# Side-chain swaps in a nanobody against a Cupriavidus substrate binding protein

Target, the Cupriavidus tripartite tricarboxylate transporter substrate binding protein: MGYANNVTLAINKSTFRKLSYRPDNFVPVVLLFKVPNVIAVNNDLPVKTFAELLRYVNDHPGKVTFASPGQGTSGHLTGQLLADRARLTWMHVGYKGSPQAATDVMGGQVNVLIDNMPTILPLIKAGKLRALAVTSLNRSPMLPDLPTIAESGVPGFEGVAWGGLVAPGGTSSDTVARLNAAFNQSLANPALKAKFAALGAEAVGGTPQALSAFAARETVKWAEVVKQAGIEPQ

Starting nanobody, numbered sequentially along its chain: QVQLVETGGGLVQPGGSLRLSCTASGFTFSSKFMTWYRQAPGKQRELVAVIGRSGDYSNYTDSVRGRFTISRDNTKNMVYLQMNSLKPEDTAVYYCNVHNSDSWGQGTQVTVSS

This is the structural model for those sequences.
Amino acid sequence: MGYANNVTLAINKSTFRKLSYRPDNFVPVVLLFKVPNVIAVNNDLPVKTFAELLRYVNDHPGKVTFASPGQGTSGHLTGQLLADRARLTWMHVGYKGSPQAATDVMGGQVNVLIDNMPTILPLIKAGKLRALAVTSLNRSPMLPDLPTIAESGVPGFEGVAWGGLVAPGGTSSDTVARLNAAFNQSLANPALKAKFAALGAEAVGGTPQALSAFAARETVKWAEVVKQAGIEPQ
Amino acid sequence: QVQLVETGGGLVQPGGSLRLSCTASGFTFSSKFMTWYRQAPGKQRELVAVIGRSGDYSNYTDSVRGRFTISRDNTKNMVYLQMNSLKPEDTAVYYCNVHNSDSWGQGTQVTVSS
């Protein structure tokens, strides 16, 4: 049994010519968590809401950039998904990690930062960046006043990192059911949920079939995004 | 004062190549992202390519990806645009700029025509 994430289960099929593992040789156990991204801007950008950001991008064609911690990261792909779903034109600037991306956005070299909640949240709370939206389907308890993109005119929008548990092929259905039940009991624990929330994550849980269905939908969604972002298979 | 001087434009047939150069002065060149823009007749200026401070990152608009290459030489305060497999729709005045700046040079005309 092992941990697998959205990159392993949904994205790598589209970003590598040859995988060192067989994605279909695993049995799903449980979806553990989702980690939203936050869309934040430089404090000097004349934009205070997500709706204003969309208008600003449309009013400044060819001039707006967004930073991420790197090519193919959740932040990069979420920014491309938003461009597709909201018909935006903006250019990705990839960094070699979150610190440099954040520094450049705080300094005004790049307009927008899209990064995972755990990484960007301290900067938002310190007032060093202005958060405009969260990329999960539901609002985050860590930023309860921050709207989602989904509620802001892009219905169904979800751009999250996530992780789950899988077992080797051939693992018995009884073993999978016992593991699933044990993990769901833990994920329903309010103290554990609070710890996930404090880290900027959402504890999820559910059936093995729900993980499988979610991963399948994520595979299709991100395959198109990877193609449109110009990421060639390695 | 920021000065940007673009050179290397010209008339070329479809499928041909050109290399644009931009000499920059009046600012700390190595501390800035640099961009190439272009403006076709009757159209708004559009971003073509961006390059990071050390040249360790670059990106392109979709219509030129795979055909154009941006590069820089921080010892000479120069940024370049290598344009291959040119098409008539690449016809425009090309400008270099400091990213997110309103300072512009004269640009250099690229005309792709048979």

All structures and binding outcomes here were computed rather than measured.

## Mutant 1

The swap p.Asn100Gln left predicted binding essentially unchanged from the starting design, the initial baseline. In CDR3, Asn100 had hydrogen-bonded to the backbone of target Gly108 and Gln109. The longer glutamine kept the Gly108 bond and exchanged the other for one to target Asn111, apparently an even trade. The baseline stood.

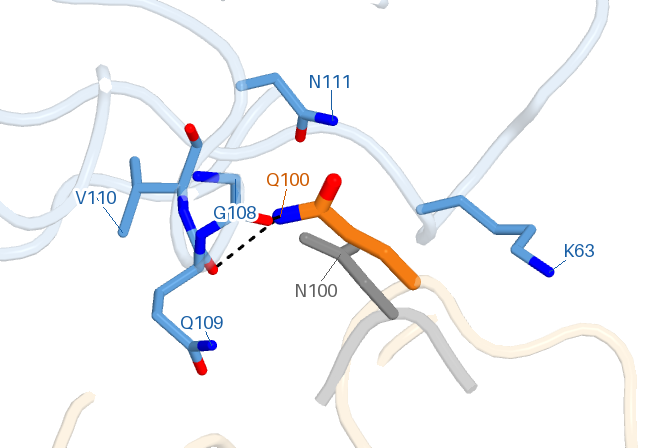
The p.Asn100Gln swap near target Gly108, Gln109 and Asn111, with the old side chain gray, the new one orange and target residues blue. Each close-up shows one of several predicted models, with close polar atoms joined by dashes; the text goes by what most predictions agree on, which may be fewer bonds.

## Mutant 2

In CDR1, p.Phe33Asp was predicted to diminish binding. Phe33 had rested against target Val93 and Tyr95, whereas the mutant could not be placed reliably. A small, charged carboxylate probably suited this hydrophobic patch poorly, and the swap was dropped.

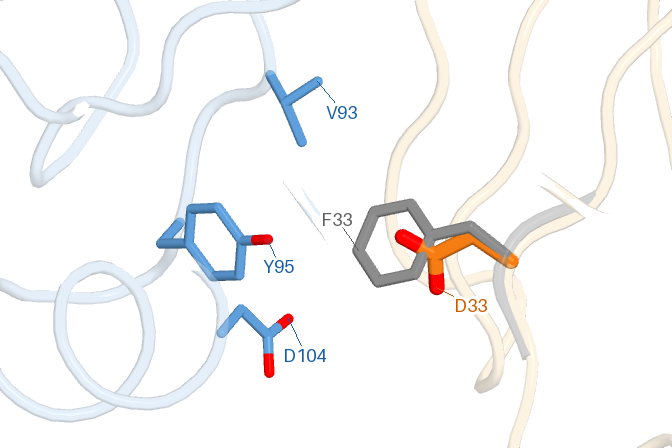
The p.Phe33Asp swap, overlaid on the baseline pose, with target Val93, Tyr95 and Asp104.

## Mutant 3

With p.Tyr57Lys in CDR2, the modelled interaction held steady. Tyr57 had lain along target His92, Val93 and Gly94, hydrogen-bonding to the backbone of His92 and Gly94. Lysine lost those bonds but met target Val93 and Tyr95, presumably through its methylene chain. Binder Phe33 gained contact with target Gln109, while binder Asn100 lost its bond to target Gly108. The baseline was retained.

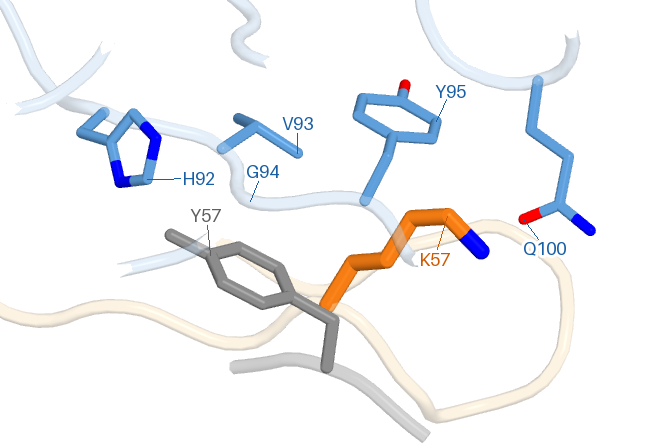
The p.Tyr57Lys swap beside target His92, Val93, Gly94 and Tyr95.

## Mutant 4

The swap p.Tyr57Glu was computed to be neutral and was not adopted. Of the tyrosine's contacts, glutamate kept only target Val93, and binder Phe33 again reached target Gln109. Tolerance of either charge suggested that neither electrostatics nor the tyrosine's hydrogen bonds were decisive here.

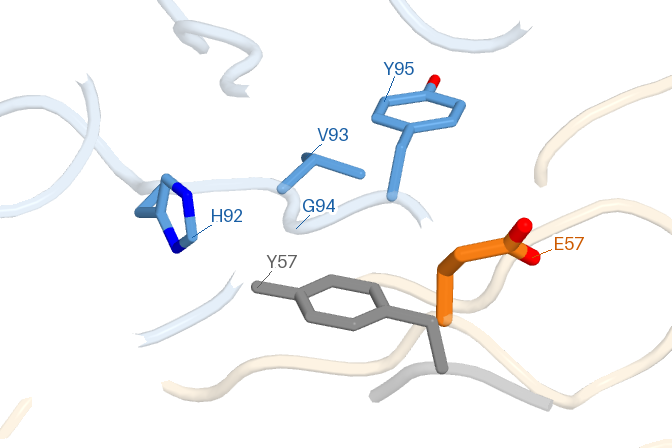
The p.Tyr57Glu swap beside target His92, Val93, Gly94 and Tyr95.

## Mutant 5

Under p.Arg53Met + p.Asn100Tyr, the modelled interaction got weaker, and the binding geometry became uncertain. Methionine could not replace the salt bridge from CDR2 Arg53 to target Asp104, while tyrosine put a bulky ring where Asn100 had bonded to the target backbone. Either could have been responsible, and neither was kept.

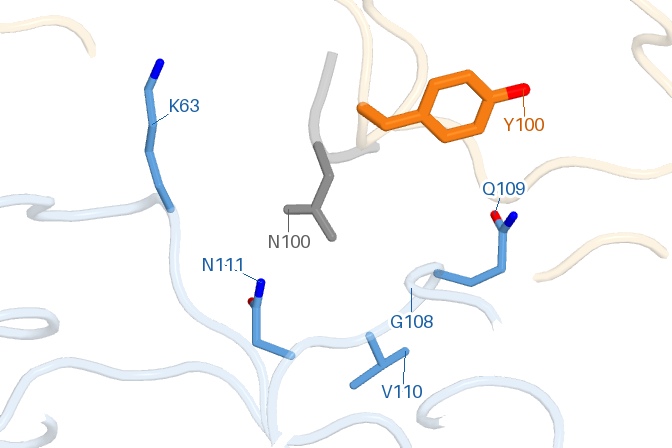
The p.Asn100Tyr swap, overlaid on the baseline pose, with target Gly108, Gln109 and Asn111.

## Mutant 6

The swap p.Tyr57Gly was computed to be unfavorable and was discarded. No dependable complex emerged. Unlike lysine or glutamate, glycine left no side chain to cover target Val93, and it may also have loosened CDR2.

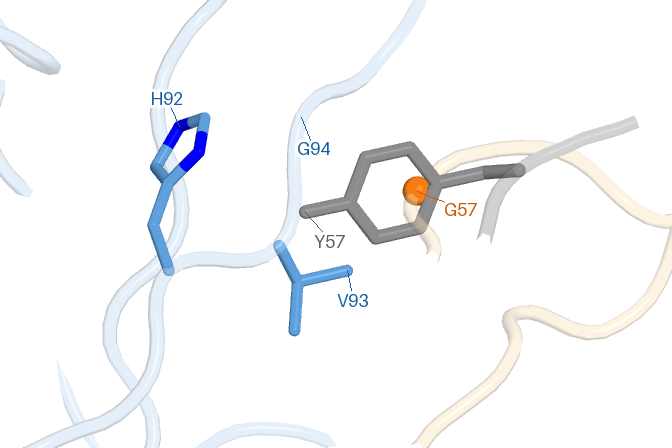
The p.Tyr57Gly swap opposite target His92, Val93 and Gly94.

## Mutant 7

Combining p.Tyr57Phe + p.Asn100Gln made no appreciable difference to predicted binding. Phenylalanine preserved the ring's contact with target His92, Val93 and Gly94 without the hydrogen bonds. Binder Gln100 bonded to target Asn111 instead of the Gly108 and Gln109 backbone. The original bonds at both positions thus seemed dispensable, and the baseline stayed.

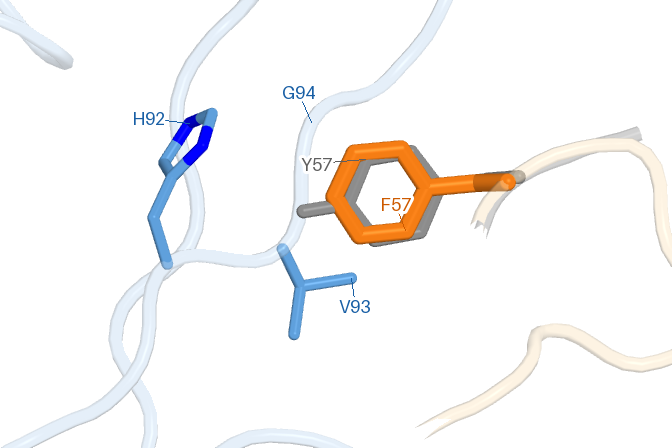
The p.Tyr57Phe swap alongside target His92, Val93 and Gly94.

## Mutant 8

Together, p.Phe33Met + p.Tyr57Phe + p.His99Tyr were predicted to diminish binding and were set aside. The mutant's position on the target was unresolved. Phe57 had been tolerated before, so suspicion fell on flexible methionine replacing the ring against target Val93 and Tyr95, or on tyrosine disrupting the hydrogen bond from CDR3 His99 to target Thr65.

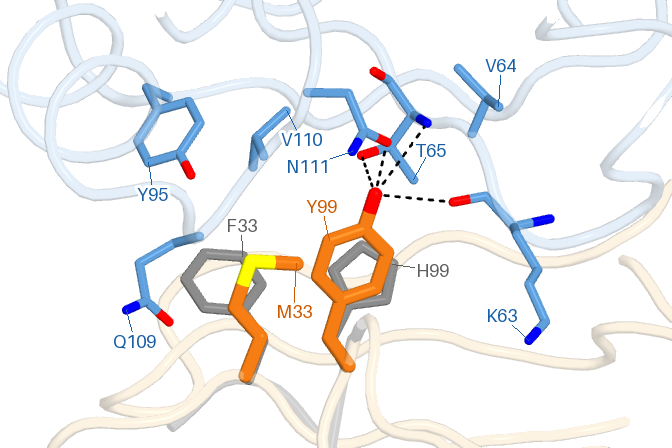
The p.His99Tyr and p.Phe33Met swaps among target Thr65, Tyr95 and Gln109.

## Mutant 9

The modelled interaction got weaker with p.Arg53Ile, which yielded no trustworthy placement and was not kept. Isoleucine had neither the charge nor the reach to pair with target Asp104. This single swap implicated the salt bridge, whose loss might also have explained mutant 5.

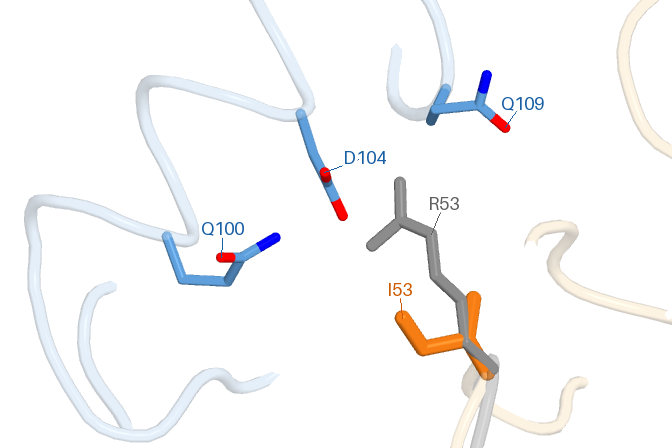
The p.Arg53Ile swap, overlaid on the baseline pose, with target Gln100, Asp104 and Gln109.

## Mutant 10

The combination p.Ser31Ile + p.Phe33Glu + p.Asn100Ser was computed to be unfavorable, leaving the baseline intact. Its docking was too uncertain to assign contacts. CDR1 Ser31 had only grazed target Gln109, and serine shortened the side chain that had reached the target backbone from binder position 100. A carboxylate near target Val93 and Tyr95 recalled mutant 2, although its effect was not isolated.

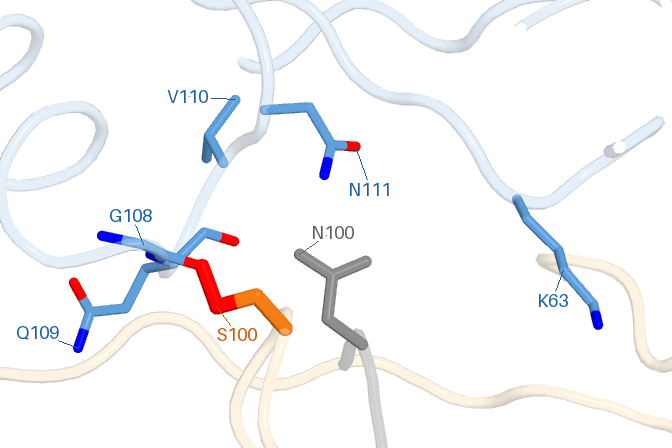
The p.Asn100Ser swap near target Gly108, Gln109 and Asn111.

## Mutant 11

The pair p.Phe33Ile + p.Tyr57Phe was predicted to boost binding greatly and became the baseline. Binder residue 33 gave up its contacts with target Val93 and Tyr95 and formed a hydrogen bond from its own backbone to target Gln109. Phe57 still covered target His92 through Gly94, without hydrogen bonds. The smaller, branched isoleucine may have let CDR1 settle closer. Mutant 7 pointed toward Ile33 as the source of the gain, but that swap was never tested alone.

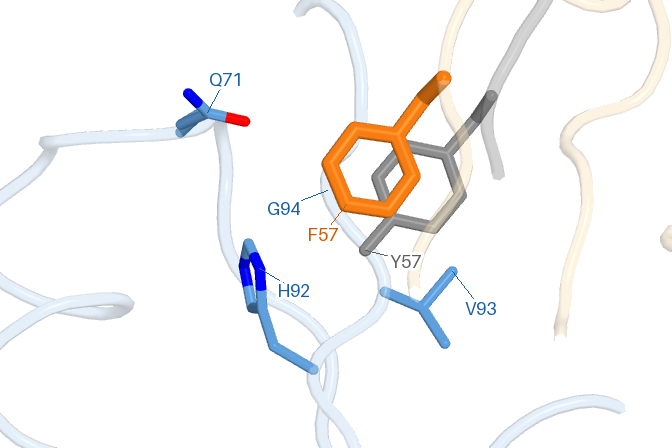
The p.Tyr57Phe swap with target Gln71, His92, Val93 and Gly94.

## Mutant 12

Adding p.Lys32Arg in CDR1 was computed to be favorable. Lysine had merely brushed target Gln109, whereas arginine lay against it. With charge conserved, the broad guanidinium group probably supplied a better contact surface. The swap joined the baseline.

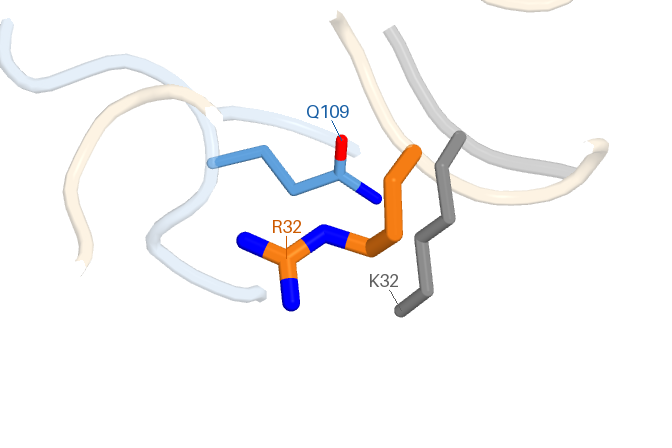
The p.Lys32Arg swap next to target Gln109.

## Mutant 13

With p.Asn59Glu in CDR2, the modelled interaction got much weaker. Glutamate still touched target Met91 but lost the hydrogen bond to the target His92 backbone, plausibly because it was longer and could not donate one. Binder Phe57 shifted from target His92 toward Tyr95, and binder Arg32 lost its contact with target Gln109, suggesting a wider disturbance. Asn59 was retained.

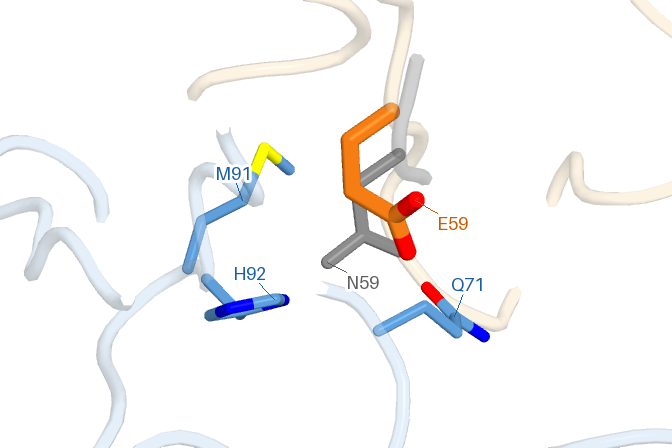
The p.Asn59Glu swap near target Gln71, Met91 and His92.

## Mutant 14

The set p.Arg32His + p.Val50Phe + p.Phe57Asn was predicted to diminish binding sharply and was abandoned. His32 scarcely reached target Gln109, and Asn57 contacted only target Gly94, bonding to its backbone. In CDR2, Phe50 extended the valine's contact with target Met91 to His92 and Val93. Binder Ser31 lost its backbone bond to target Gln109, and binder His99 no longer nestled against target Thr65. The new ring may have pushed the surfaces apart, but blame could not be apportioned.

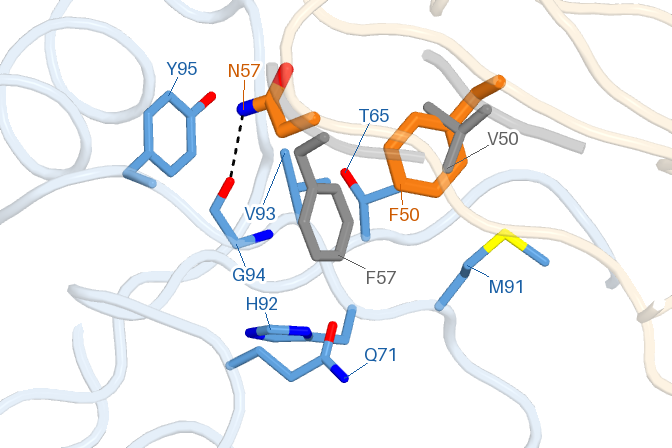
The p.Phe57Asn and p.Val50Phe swaps along target Met91 through Tyr95.

## Mutant 15

The swap p.Arg32Asn was computed to be unfavorable, so arginine stayed. Asparagine replaced broad contact with target Gln109 by a hydrogen bond, while binder Leu47 and Val50 gained contacts with target Lys63 and Val93, respectively. These additions did not explain the decline, though the arginine's larger surface may have mattered more.

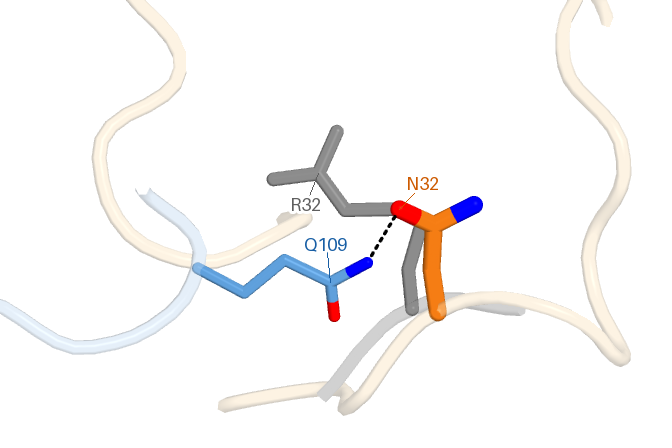
The p.Arg32Asn swap next to target Gln109.

## Mutant 16

With p.Phe57Tyr + p.His99Pro + p.Asn100Pro, the modelled interaction got stronger, and all three swaps were carried forward. The restored tyrosine kept the ring contacts and hydrogen-bonded to target His92, including its backbone. CDR3 surrendered its hydrogen bonds to target Thr65, Gly108 and Asn111, with Pro99 instead resting against target Gln109 and Pro100 against Gly108. Binder Asp56 gained a salt bridge to target Lys96 and binder Val50 reached target Val93, while binder Ser31 lost its bond to target Gln109. The prolines may have stiffened CDR3 in a suitable shape, but no swap could be credited individually.

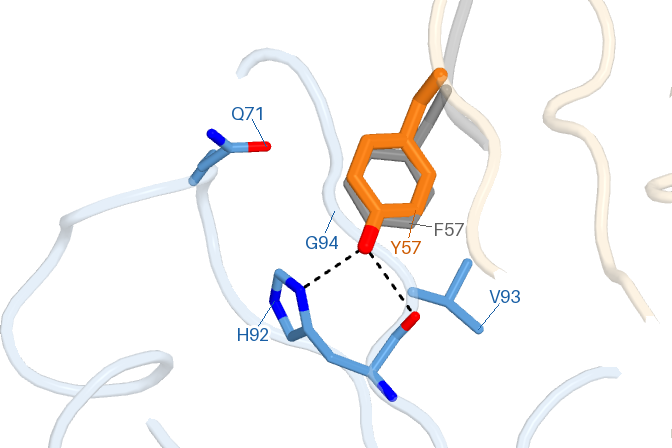
The p.Phe57Tyr swap with target Gln71, His92, Val93 and Gly94.

## What the predictions favored

Mutant 16 was the best design overall, with a confidently modelled interface and far stronger predicted binding than the start. Its net changes were p.Lys32Arg + p.Phe33Ile + p.His99Pro + p.Asn100Pro.

Final sequence: QVQLVETGGGLVQPGGSLRLSCTASGFTFSSRIMTWYRQAPGKQRELVAVIGRSGDYSNYTDSVRGRFTISRDNTKNMVYLQMNSLKPEDTAVYYCNVPPSDSWGQGTQVTVSS

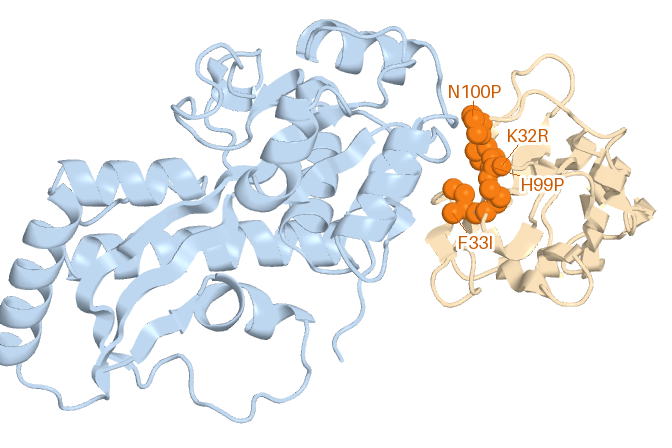
The whole final complex, with the target pale blue, the binder pale orange and side chains differing from the start as orange spheres.

Along the target strand from Met91 to Gly94, the predictions favored hydrophobic cover from binder Leu47, Val50 and an aromatic residue 57, with Asn59 bonding to the target His92 backbone. Lysine and glutamate were tolerated at position 57 in the starting design. Charge pairing linked binder Arg53 to target Asp104 and binder Asp56 to target Lys96, although Asp56 was never varied.

Around target Gly108 and Gln109, the predictions favored close fit over additional side-chain hydrogen bonds: long Arg32, compact hydrophobic Ile33 and prolines at binder positions 99 and 100, the last three supported only in combinations. They argued against an acidic residue at binder position 33 or 59, a short side chain at 32, glycine at 57, and a hydrophobic replacement for Arg53.